# Nanobody variants against a death-on-curing family toxin

The target was a type II toxin-antitoxin system death-on-curing family toxin from Actinomycetes.

Target sequence: MTPNVLIMINSVVLGGSAEIRDAGLLAAAATRPDAVLAGQDAYPTIEQKAAAVLHSVVRTRPFVRGNKATGWIACRMMLRCHRKRPSLSTAEAYDLIDELVTVDMSVAELVAAMKITDR

Starting nanobody, numbered sequentially along the chain: QVQLVESGGGLVQAGGSLRLSCAASGFTSSIFMMGWYRQAPGKQRELVAAIYPKGYIYYADFVKGRFTISRGNAKNTVYLQMNSLSVEDTAVYYCATELVSDLLPSDPLYWGQGTQVTVSS

All structures and binding outcomes described here were computed rather than measured.

## Step 1. Position 109

A CDR3 mutation, L to D at position 109 in the binder, was predicted to weaken binding. Leucine had rested against the target's R80. Aspartate can pair with arginine, but the variant could not be placed reliably, so losing a useful nonpolar contact was only a possible explanation. The starting sequence remained the working design.

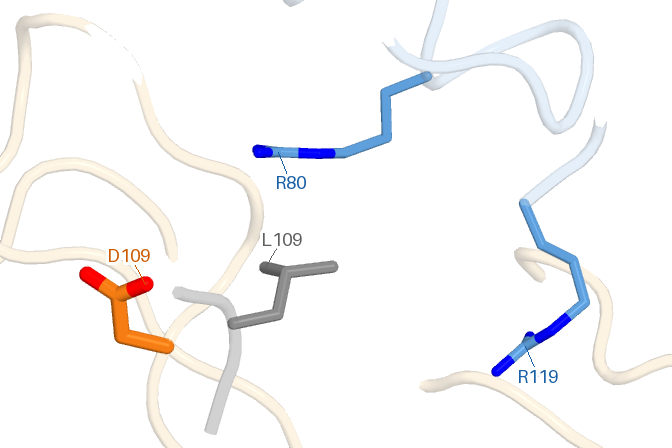
L to D at position 109, with the old side chain in gray, the new one in orange and target residues R80 and R119 in blue. Throughout, dashed lines are the polar contacts of just the one model drawn; only those that persist from model to model count as bonds in the text.

## Step 2. Position 104

The takeaway for L to M at position 104, in CDR3, was that predicted binding improved. Leucine had touched only Y94 on the target, whereas methionine kept that contact and also reached A69 and W72. Its longer, unbranched side chain probably fitted more easily among these nonpolar helical residues. M104 entered the working design.

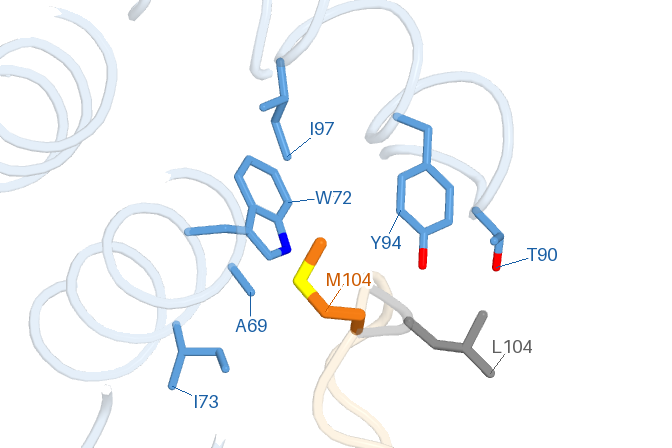
L to M at position 104, among target residues including A69, W72 and Y94.

## Step 3. Position 52

For the binder carrying Y to V at position 52, in CDR2, predicted association was strongly disfavored relative to the working design. The tyrosine ring had lain against the target's M8 and M77, and methionines pair well with aromatic rings. Valine may have been too short to span them, although the model gave no dependable arrangement to inspect. Y52 stayed.

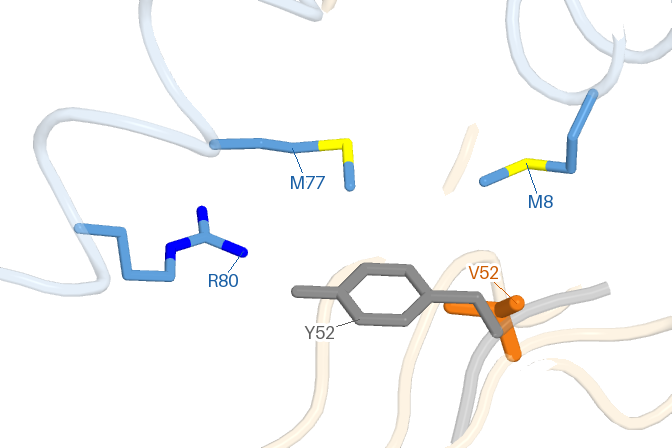
Y to V at position 52, laid onto the earlier design's pose beside target residues M8, M77 and R80.

## Step 4. Position 52

Another CDR2 mutation, Y to I at position 52 in the binder, was predicted to weaken binding greatly. Isoleucine offers more nonpolar bulk than valine but still lacks the flat ring that had met the target's M8 and M77. Its own contacts were uncertain, but the result suggested that hydrophobicity alone was insufficient. The mutation was dropped.

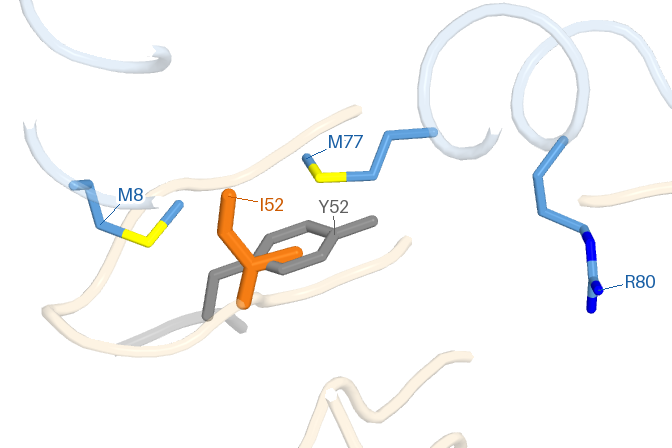
Y to I at position 52, with target residues M8, M77 and R80.

## Step 5. Position 53

With P to W at position 53, in CDR2, the takeaway was that predicted binding deteriorated sharply. Proline had sat against the target's M8 and V12. Tryptophan could have crowded that helix face while removing proline's restraint on the loop, but no reliable complex emerged to show either effect. P53 was kept.

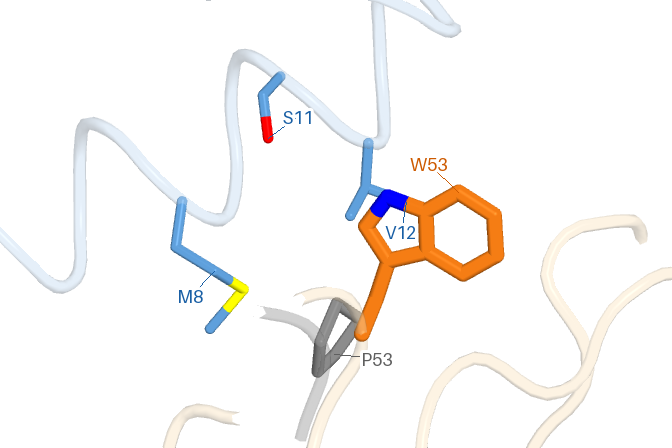
P to W at position 53, with target residues M8, S11 and V12.

## Step 6. Position 52

For the binder carrying Y to F at position 52, modelled association was far less favorable than for the working design. Phenylalanine retained the ring that had contacted the target's M8 and M77, so the loss pointed to the missing hydroxyl. The contacts did not explain it: Y52 showed no hydrogen bond to the target at this stage, and the variant's placement was uncertain. Tyrosine was retained.

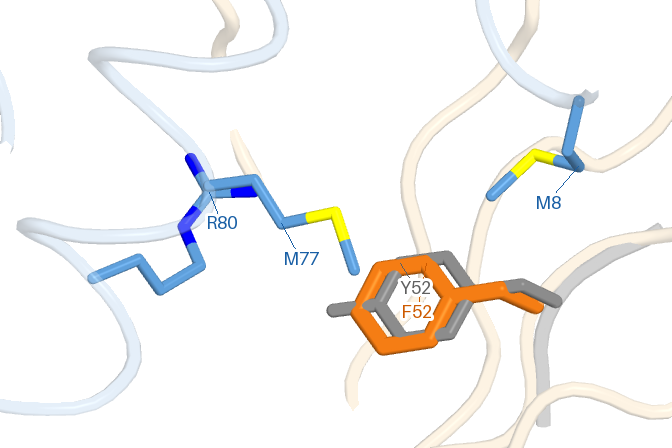
Y to F at position 52, beside target residues M8, M77 and R80.

## Step 7. Position 53

In the binder's CDR2, P to V at position 53 was predicted to weaken binding. Valine is nonpolar and close to proline in size, so it might have suited the target's M8 and V12, yet its contacts could not be established. Proline's ring shape or backbone restraint probably mattered beyond its size. The working design was unchanged.

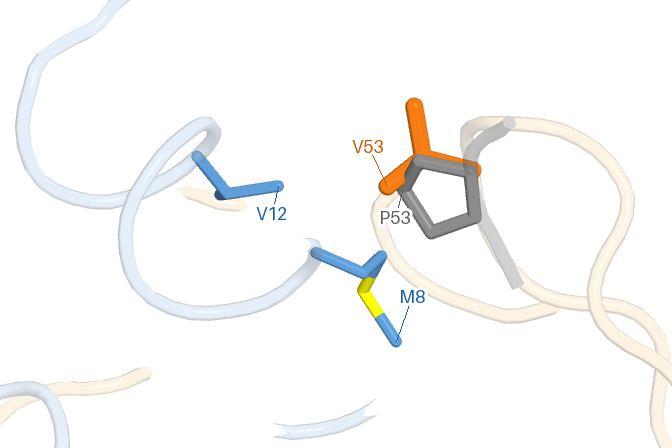
P to V at position 53, with target residues M8 and V12.

## Step 8. Position 53

The takeaway for P to I at position 53 was that computed binding deteriorated. Proline's fit against the target's M8 and V12 gave way to an unresolved binding geometry. Like valine, isoleucine cost less than tryptophan, consistent with a site that preferred proline and tolerated a large ring least. P53 again stayed.

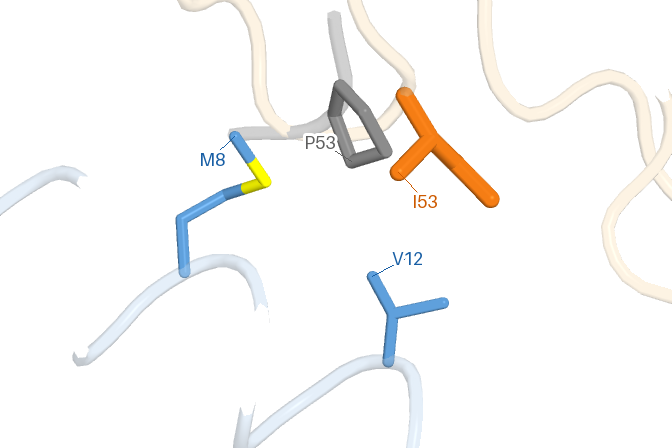
P to I at position 53, beside target residues M8 and V12.

## Step 9. Position 58

For the binder carrying Y to W at position 58, in CDR2, predicted association was favored over the working design. Both rings contacted the target's C81, which the broader indole may have covered better. Elsewhere, binder M33 gained a contact with target R80 and binder P105 stopped packing against target W72, so a wider adjustment may also have contributed. W58 was carried forward alongside M104.

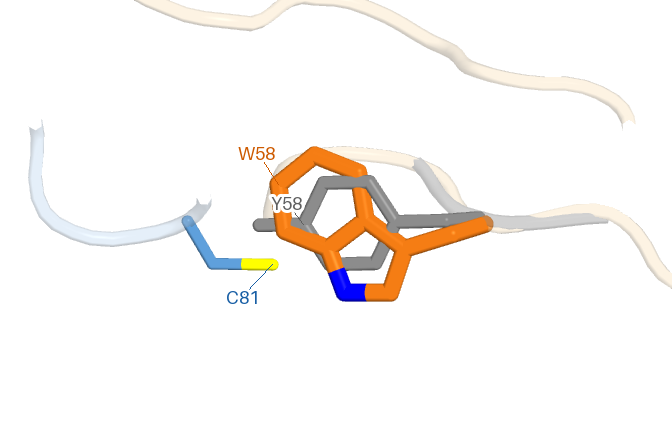
Y to W at position 58, with target residue C81.

## Step 10. Position 52

A charged replacement, Y to R at position 52 in the binder, was predicted to weaken binding severely. It removed the aromatic ring from the target's M8 and M77 and could have brought a positive charge near target R80. Without a trustworthy model of the complex, both poorer packing and repulsion remained inferences. The mutation was discarded.

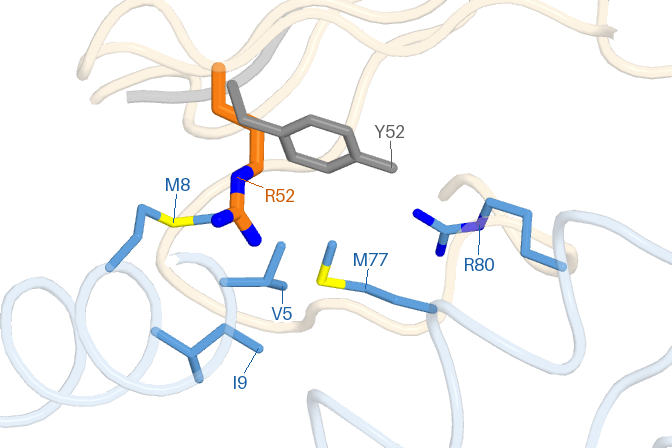
Y to R at position 52, laid onto the earlier design's pose near target residues including M8, M77 and R80.

## Step 11. Position 109

For L to Y at position 109, in CDR3, the takeaway was that predicted binding deteriorated. Leucine had touched the target's R80, but tyrosine found no consistent partner. Binder Y37 also lost its contact with R80, while binder Y56 gained one with target M8. As with aspartate, the replacement seemed less suited than leucine to packing beside the arginine. L109 was kept.

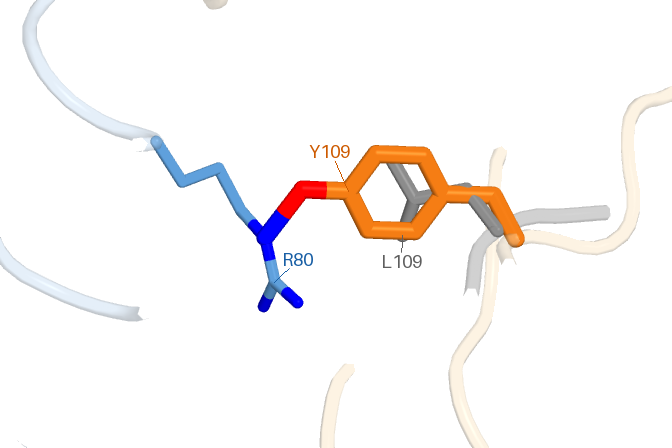
L to Y at position 109, with target residue R80.

## Step 12. Position 104

For the binder carrying M to D at position 104, computed association was strongly disfavored relative to the working design. Methionine had lain against the target's W72 and Y94, whereas aspartate made only a backbone hydrogen bond to target R76. Binder L103 lost its own backbone bond to R76 and binder M33 left target R80, although binder P105 regained packing against W72.

Putting a short, charged side chain on this aromatic patch probably sacrificed packing and carried a cost in displaced water. M104 stayed.

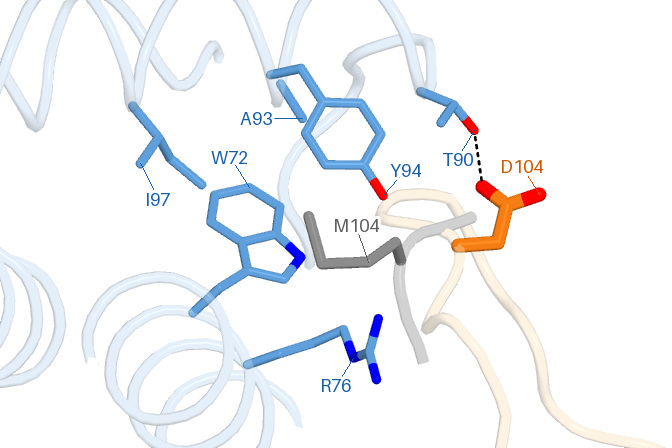
M to D at position 104, among target residues including W72, R76 and Y94.

## Step 13. Position 52

Repeated in the binder that now carried W58, Y to V at position 52 was again predicted to weaken binding greatly. Tyrosine had still bridged the target's M8 and M77, and the valine variant again could not be positioned with confidence. W58 apparently did not make that tyrosine dispensable, and Y52 remained.

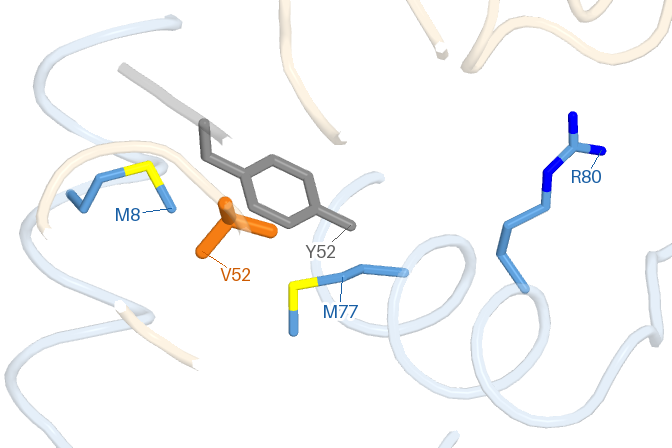
Y to V at position 52, with target residues M8, M77 and R80.

## Step 14. Position 56

The takeaway for Y to R at position 56, in CDR2, was that modelled binding deteriorated steeply. Tyrosine had covered the target's V5, a small nonpolar helical residue. A flexible, charged arginine was plausibly a poor substitute there, though its contacts were too uncertain to interpret. Y56 was retained.

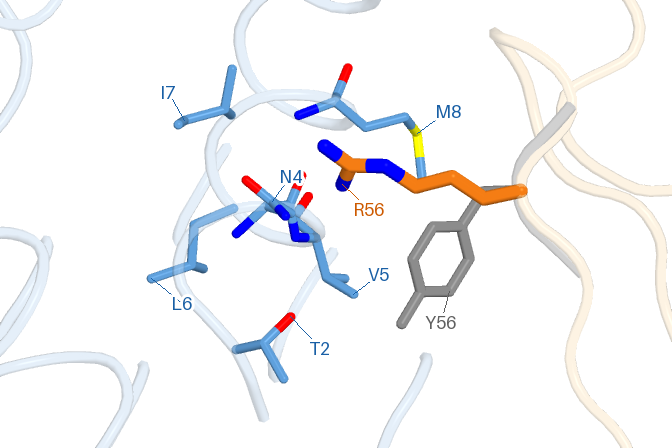
Y to R at position 56, laid onto the earlier design's pose near target residues including N4, V5 and M8.

## Step 15. Position 105

For the binder carrying P to G at position 105, in CDR3, predicted association was strongly favored over the working design. By then, proline only grazed the target's R76 and T90. Glycine formed backbone hydrogen bonds with target W72 and R76. Unlike proline, it has a backbone NH and broad conformational freedom, which probably let the loop settle against the helix.

Binder Y52 also gained a hydrogen bond to target R80, and binder S106 met target P86, while binder Y37 and L109 lost their contacts with R80. G105 joined the working design.

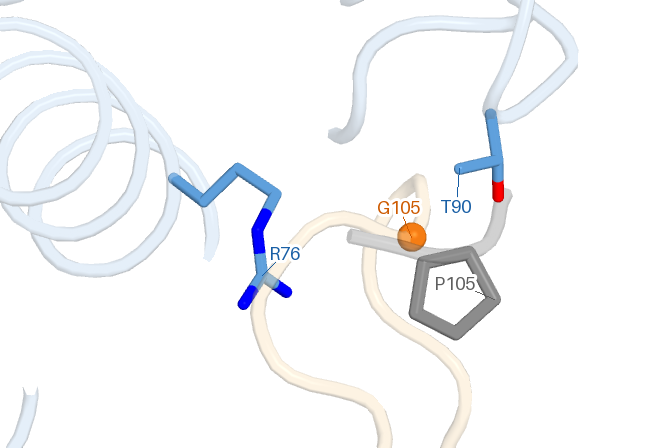
P to G at position 105, with target residues R76 and T90.

## Step 16. Position 104

A CDR3 mutation, M to V at position 104 in the binder, was predicted to weaken binding. Methionine had contacted the target's A69, W72 and Y94 and made a backbone hydrogen bond to W72. Valine kept only Y94. The binder also lost the hydrogen bonds from Y52 to target R80 and from G105 to target W72, along with the S106 contact with target P86. The short, branched side chain probably lacked the reach to hold the loop in place. M104 was kept.

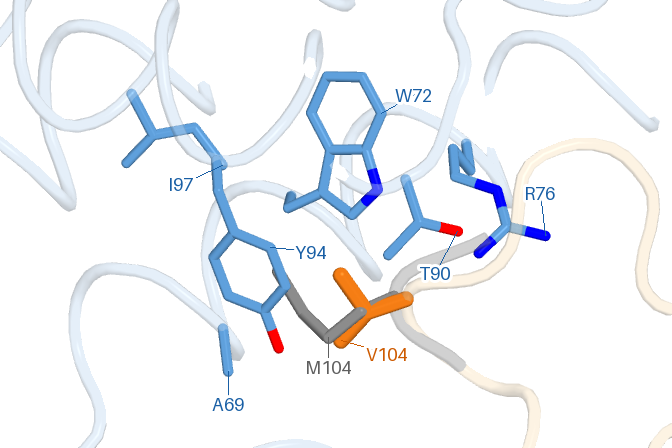
M to V at position 104, among target residues including A69, W72 and Y94.

## The best design

The best design overall carried L to M at position 104, Y to W at position 58 and P to G at position 105. Its predicted binding was far better than that of the starting nanobody, and its interface was modelled with confidence.

Final sequence: QVQLVESGGGLVQAGGSLRLSCAASGFTSSIFMMGWYRQAPGKQRELVAAIYPKGYIWYADFVKGRFTISRGNAKNTVYLQMNSLSVEDTAVYYCATELVSDLMGSDPLYWGQGTQVTVSS

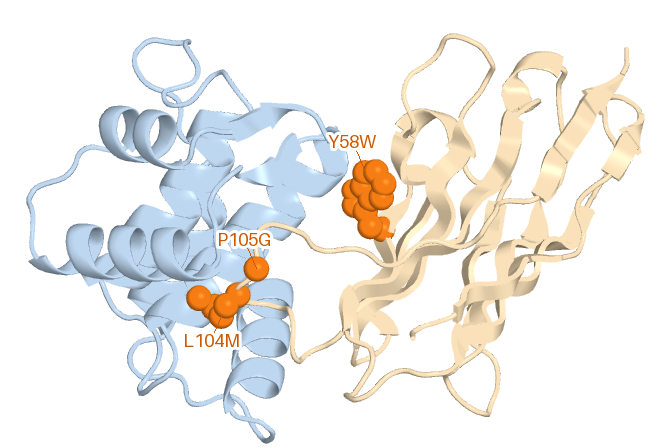
The whole final complex, with the target in pale blue, the binder in pale orange and the side chains that differ from the start as orange spheres.

## What this target wants from a binder

In CDR2, the predictions favored rings against the target's nonpolar helical surface: tyrosine at 52 on M8 and M77 with a hydrogen bond to R80, proline at 53 on M8 and V12, tyrosine at 56 on V5, and tryptophan at 58 on C81. In CDR3, they favored a long, flexible, nonpolar methionine at 104 against target A69, W72 and Y94, followed by glycine at 105 for backbone bonds to W72 and R76. Leucine was preferred at 109, although it was tested only before its partner shifted from target R80 to R119.

The final model also placed binder F32 against target M8, V12, I73 and M77. Binder E98 and D107 formed salt bridges with target R76 and R80, and D107 also paired with R119. These positions were never varied, so their value was inferred from contacts alone.

The predictions argued against replacing Y52, even with phenylalanine, and against bulky or branched substitutes for P53. They also disfavored arginine at 56, aspartate or tyrosine at 109, a rigid proline at 105, and a short or acidic side chain at 104.